A single helical lysine sits in the middle of this site, and the starting nanobody surrounds it with both greasy side chains and an acidic one. The lysine belongs to a SIS domain-containing protein from Marinospirillum; SIS domains typically bind sugar phosphates. Everything here is modelled: the structures are computed, and each change in binding was judged from a predicted complex, not at the bench.

Target, SIS domain-containing protein: MHLDLIKKELAAEQEALSQIAGQVNQDMEDFLATLMQCRGRIVICAQDQNREAGRKTFSALTQADTPCIFVYNDETFAPDVELVFPEDTLLLLSLEGDSDTHQHLLRFVHEQRCKLAAITSDPESPAAKVAHSHLTATSPATLGTLGYLLARAFNQARELKTSADQA
Binder, starting nanobody: QVQLQESGGGLVQPGGSLRLSCAASGSISNILVEGWYRQDPGKGRELVALINFDGTLRYAGSVKGRFTISRDNAKNTVYLEMSSLKPEDTAVYYCNALRLLPSGKFEEFWGQGTQVTVSS

Modelled complex:
Amino acid sequence: MHLDLIKKELAAEQEALSQIAGQVNQDMEDFLATLMQCRGRIVICAQDQNREAGRKTFSALTQADTPCIFVYNDETFAPDVELVFPEDTLLLLSLEGDSDTHQHLLRFVHEQRCKLAAITSDPESPAAKVAHSHLTATSPATLGTLGYLLARAFNQARELKTSADQA
Amino acid sequence: QVQLQESGGGLVQPGGSLRLSCAASGSISNILVEGWYRQDPGKGRELVALINFDGTLRYAGSVKGRFTISRDNAKNTVYLEMSSLKPEDTAVYYCNALRLLPSGKFEEFWGQGTQVTVSS
């Protein structure tokens, strides 16, 4: 009886992780490919409840000296700010994925032809539809796990490619 | 005011082919993405294929290599060429378009759906 909450929450996280595992296929490879094609910086976009997942992902990328920045405010993409550029690749971590929250980001993607890789909880969300590649995560914890794992896979892929190019 | 109309659904045997069409009635500007989703009764709607404003294509893993999305800009029509059809492809297929309005808001369009049935 005392453990019912813990058992329920643990089972929910196991299910969410199983959903991520089910995406370790061509969908995951396509997502990584979008990031690997980046010509500028990886711009990690995560605000409000998604911020911790963004911070975790950002930390993993910076540990491998990947050129990246962390953005936690949609106003950063407003046309007069000029902080993000078309050669950058946007990595959006947003369970909501709604167009009102990400209005400037989505406009920037469209008008500047910027590449967008998005992780949302709903493949029908506006961000998911506009993104060049998309993966699903259904909780704040699994959003952070997925972002972290993608960063580690990206770091490994970059290191292998850099070694091959210099050999 | 703008409406999407699907056509080309029907009954086909496993291994067969179908071509779905999605025609827009009226002028749509500033389209970000167009594509196809499908839904089995009692399940959520799932992505099948998308074509982005810059021509980038995206496919669900379950249909990659078998389905091809394309767009004819002159006819305002998006196509889904389906080949090597399987019973699990049976679903109602919906076309979808998302555009950016001058106000900065987004507008989404869905078709009525067309039934695709793959069975012996």

Numbering runs sequentially along each chain. The lysine is target K129. In the starting model, the binder's V33 and L50 rest against its side chain, N96 hydrogen-bonds to it, and E108 forms a salt bridge with it. To one side, binder F53 in CDR2 covers target V109, H110 and R113, while D54 pairs with K115. To the other, CDR3 reaches target S99, L106 and R107 through L100 and F106. The target surface is therefore mixed: basic side chains with nonpolar patches between them.

The first variant carries F106L, in CDR3. It is predicted to be strongly advantageous and becomes the parent sequence. F106 lies against target S99 and L106; the leucine keeps S99 and touches P126 instead of L106. Elsewhere, the side chain of binder R58 now hydrogen-bonds to the backbone of P123, and the backbone of binder P102 bonds to R107. A flexible aliphatic side chain probably suits this small nonpolar pocket better than a flat aromatic ring.

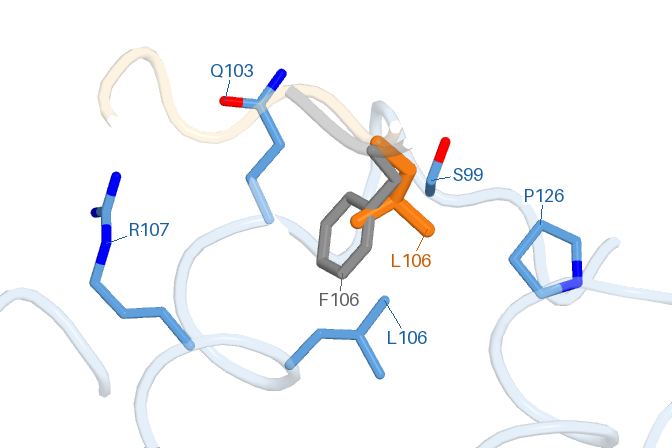
Close-up of F106L, with the old side chain in gray, the new one in orange and target residues S99, Q103, L106, R107 and P126 in blue. Dashes in these pictures mark polar contacts in a single prediction; the text goes by what most predictions agree on, which may be fewer bonds.

G104N, also in CDR3, is predicted to be helpful, and the mutation is carried forward. Glycine has no side chain and makes only slight contact with target Q103 and R107. Asparagine rests firmly against both, and binder F53 also gains contact with V130. The likely benefit is a small polar group placed beside two polar target residues.

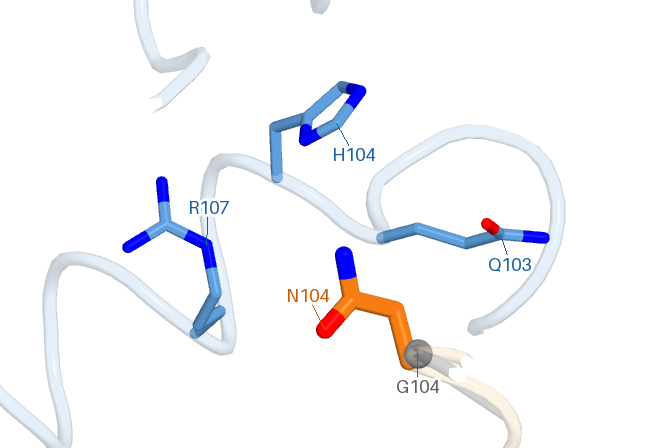
Close-up of G104N beside target residues Q103, H104 and R107.

The variant D54N/R58G changes two CDR2 positions. It is a far poorer predicted binder, so the parent sequence stays. N54 keeps the hydrogen bond to target H132 but, without the negative charge, loses the salt bridge with K115. G58 has no side chain with which to hold the backbone of P123, and it makes no lasting contact. F53 also loses V130 and H132. The pair alone cannot say which mutation does the harm.

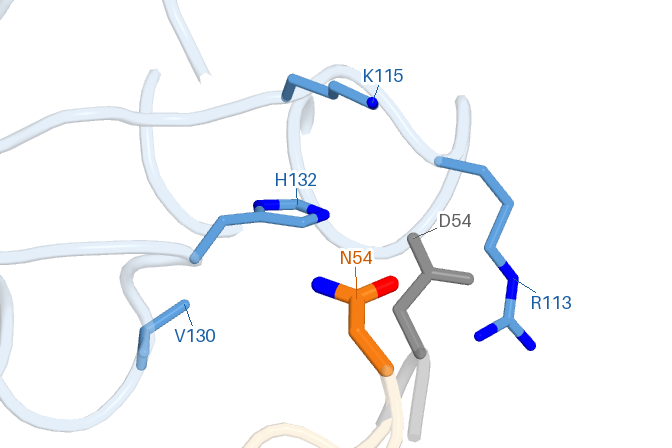
Close-up of D54N near target residues R113, K115, V130 and H132.

F53S/L98V pairs a CDR2 mutation with one in CDR3. Computed binding goes down sharply, and the variant is dropped. In the parent sequence, F53 spreads over target V109, H110, R113, V130 and H132; S53 only grazes H110. Position 98 changes little, with leucine and valine both just reaching K129. Losing a large nonpolar surface at 53 is the more visible change, though the two mutations were not separated.

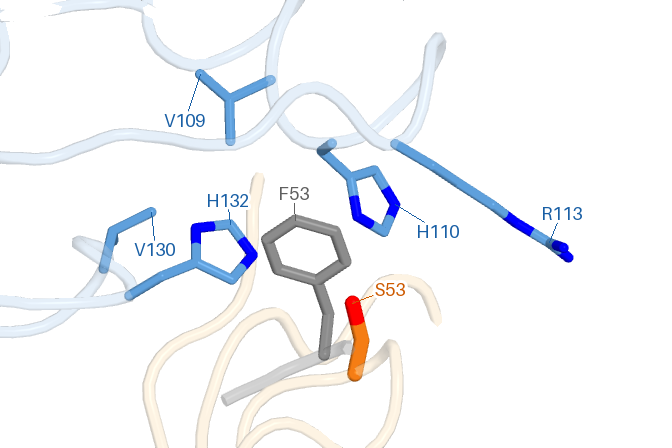
Close-up of F53S near target residues V109, H110, R113, V130 and H132.

L98Y, in CDR3, is predicted to be severely damaging and is not kept. The tyrosine gains contact, resting against target K129 where the leucine made little. Yet binder F53 loses V130 and binder L106 loses P126. The bulk of the new ring may disturb its better-placed neighbors, so that more contact at one position comes at the expense of others.

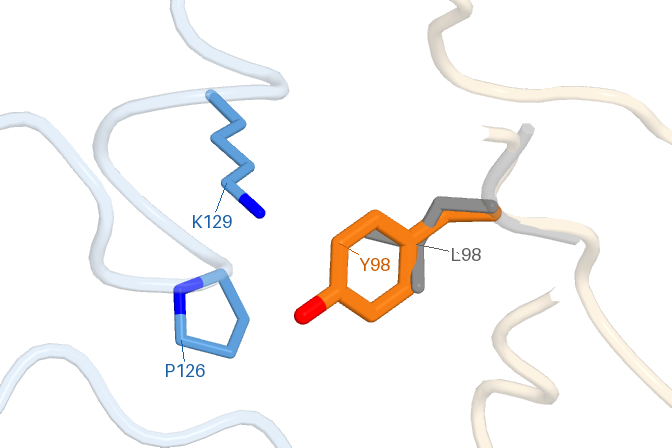
Close-up of L98Y with target residues P126 and K129.

V33G/F53E alters CDR1 and CDR2 together. The variant is predicted to be very harmful, and the parent sequence is retained. G33 gives up the contact that V33 makes with target K129. E53 keeps just a hydrogen bond to H110 in place of the broad cover F53 provides. L50 also leaves K129, and N52 no longer bonds to the backbone of V130. Two nonpolar contacts vanish at once, which plausibly accounts for the drop without dividing the blame.

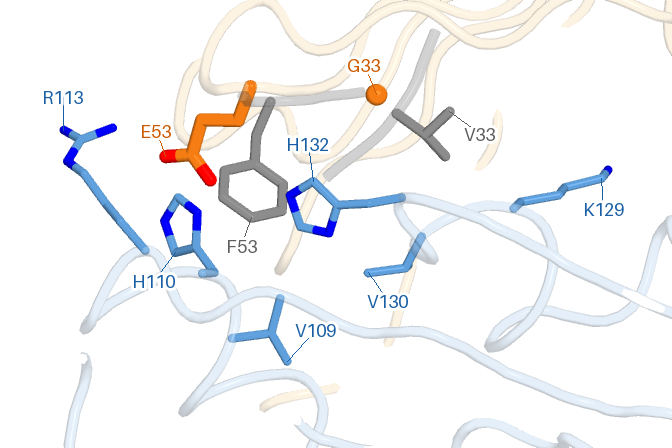
Close-up of F53E and V33G near target residues V109, H110, R113, K129, V130 and H132.

L106M returns to the CDR3 position first changed from phenylalanine. The mutation is predicted to be tolerated, with computed binding essentially unchanged, and the parent sequence stays as it is. Binder L106 touches target S99 and P126; M106 keeps S99 and trades P126 for the target's own L106. Both side chains are flexible and nonpolar, which probably explains why one can stand in for the other.

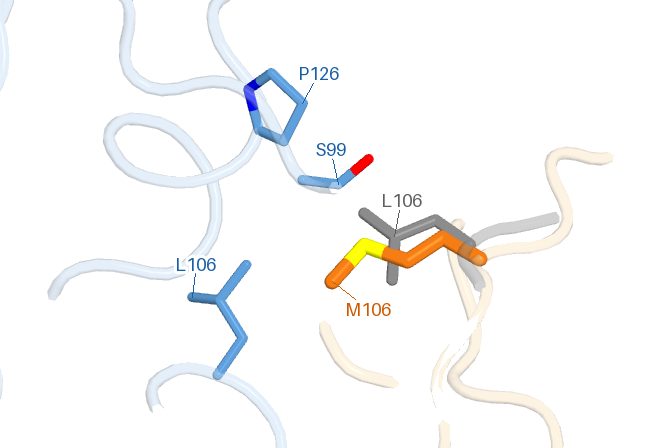
Close-up of L106M near target residues S99, L106 and P126.

With V33F, in CDR1, computed binding falls steeply, and the mutation is not carried forward. V33 sits against target K129. The phenylalanine has no dependable modelled position, so its contacts cannot be read. An aromatic ring is much larger than valine, and a lack of room is a reasonable guess at the cause.

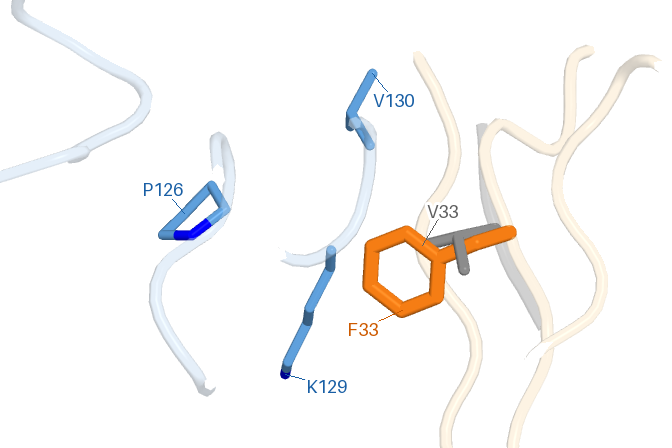
Close-up of V33F near target residues P126, K129 and V130.

D54A removes the CDR2 acid on its own. It is predicted to be harmless, neither better nor worse than the parent sequence, which is left unchanged. The alanine still touches target H132 but loses both the hydrogen bond to it and the salt bridge with K115. V33 gains V130, and the side chain of N52 bonds to the backbone of K129, while L106 loses P126. The charge pair with K115 therefore seems to add little to the prediction. That turns suspicion for the failure of D54N/R58G toward R58G, without proving it, since alanine is not asparagine.

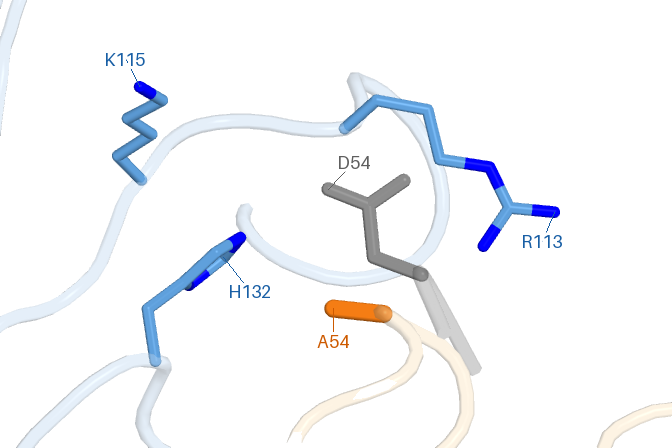
Close-up of D54A near target residues R113, K115 and H132.

V33T keeps the side chain close to valine in size but makes it polar. It is a much poorer predicted binder and is set aside. T33 makes only faint contact with target K129 and V130, where V33 sat firmly against K129. F53 loses V130 and H132, and D54 loses its packing against H132. The added hydroxyl is probably unwelcome at a spot that had been filled by a purely nonpolar group.

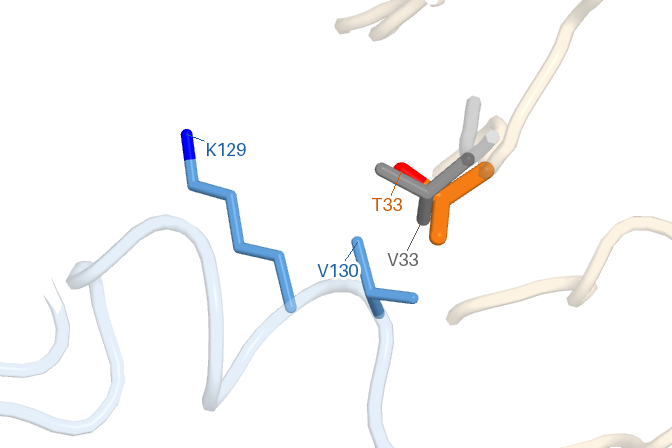
Close-up of V33T near target residues K129 and V130.

N104H, in CDR3, is predicted to be harmful, and the parent sequence keeps its asparagine. The histidine still touches target Q103 and R107, so the local contacts do not explain the loss. The differences lie farther off: F53 no longer reaches V130, and L106 no longer reaches P126. A bulkier ring in place of a compact amide may be enough to shift the fit.

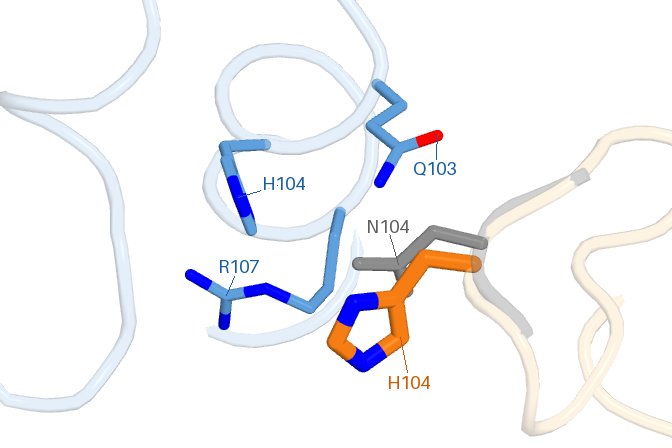
Close-up of N104H near target residues Q103, H104 and R107.

N30S/N104H combines that histidine with a shorter polar side chain in CDR1. This variant, too, is a poorer predicted binder and goes no further. S30 only brushes target H110, which N30 contacts properly; H104 keeps R107 but loses Q103. F53 also loses its backbone hydrogen bond to R113 and its contacts with V130 and H132. Since N104H alone is already predicted to be damaging, the share owed to N30S stays unknown.

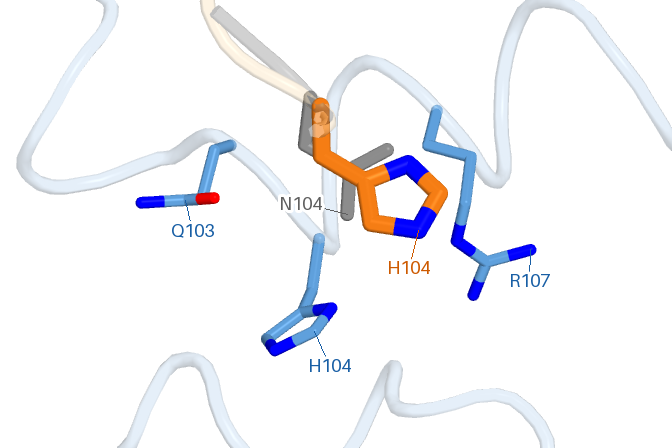
Close-up of N104H, from the variant that also carries N30S, near target residues Q103, H104 and R107.

I31Q, in CDR1, lowers computed binding, and the mutation is rejected. I31 lies only at the fringe of target H110, and Q31 has no stable contact at all. Around it, N30 loses H110, F53 loses H132 and N104 loses Q103, although V33 gains V130 and L98 gains P126. Swapping a nonpolar side chain for a polar one at this edge may be what costs the variant.

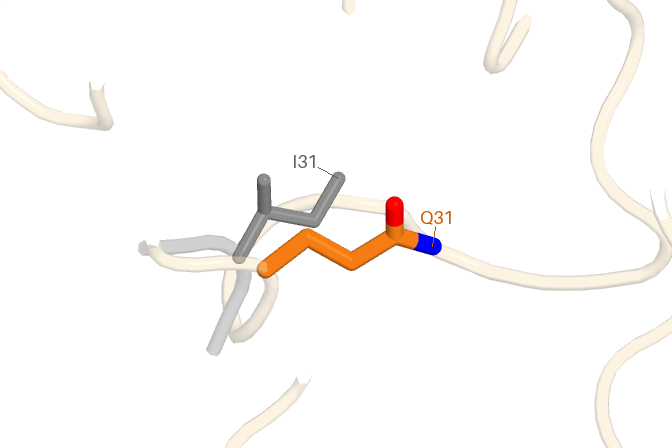
Close-up of I31Q, where no target residue is close enough to be drawn.

T56A/L100I joins a CDR2 mutation to one in CDR3. The variant is predicted to be advantageous, and both mutations enter the parent sequence. A56 still touches target H132, as T56 did. I100 keeps the contact with R107 and adds the target's L106. That extra nonpolar contact may help, but neither mutation was tested alone, so the gain belongs to the pair.

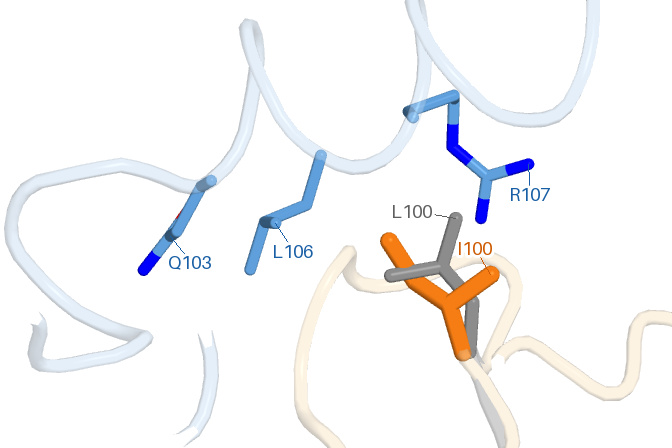
Close-up of L100I near target residues Q103, L106 and R107.

I100D puts an acid at the same CDR3 position. Computed binding goes down, and the isoleucine stays. D100 forms a salt bridge with target R107 but gives up the contact with target L106. The backbone of I31 also loses its hydrogen bond to H110, and binder L106 loses P126. Here the new charge pair apparently does not repay the nonpolar contact it replaces.

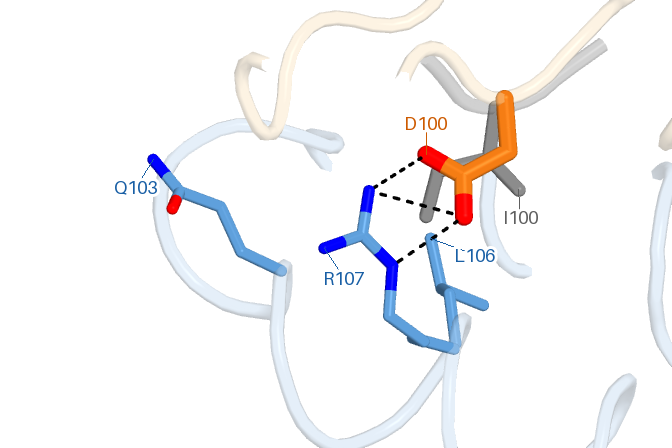
Close-up of I100D near target residues Q103, L106 and R107.

The best design is therefore the parent sequence carrying F106L, G104N, T56A and L100I, predicted to bind far better than the starting nanobody.

Final design: QVQLQESGGGLVQPGGSLRLSCAASGSISNILVEGWYRQDPGKGRELVALINFDGALRYAGSVKGRFTISRDNAKNTVYLEMSSLKPEDTAVYYCNALRILPSNKLEEFWGQGTQVTVSS

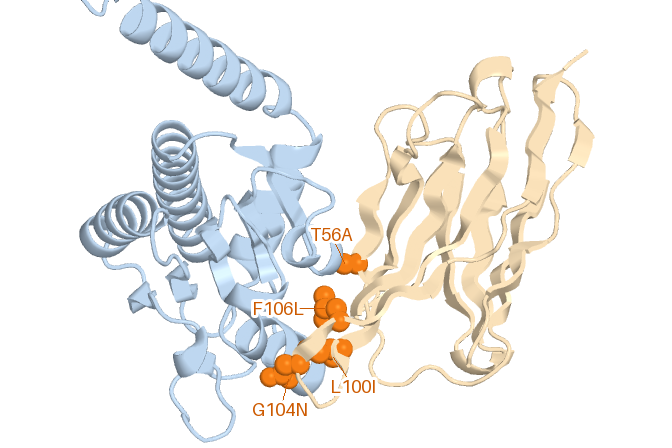
The whole final complex, with the target in pale blue, the binder in pale orange and the side chains that differ from the start as orange spheres.

What the predictions favor is a nonpolar core with selective polar contacts around it. Position 33, against target K129, calls for valine: phenylalanine and threonine each fail alone, and glycine fails alongside F53E. Position 53 appears to need a broad aromatic side chain over V109, H110, R113, V130 and H132, though serine and glutamate were seen only in pairs. At 106, facing S99 and P126, flexible aliphatic side chains are favored over phenylalanine, and leucine and methionine are interchangeable.

Position 104, beside Q103 and R107, favors a compact amide over either glycine or histidine. Position 100 favors isoleucine over aspartate, even with R107 close by; its advantage over leucine is tied to T56A. Keeping leucine at 98 and isoleucine at 31 is also favored over tyrosine and glutamine, respectively. R58, which holds target backbone, is probably worth preserving, while the acid at 54 looks dispensable.

The things to avoid are bulk at 33 and 98, polarity at 33 and 31, and the assumption that a basic target residue always rewards a new acid. A new contact is a weak guide on its own: tyrosine at 98 and aspartate at 100 both gained one, and both were predicted to bind less well.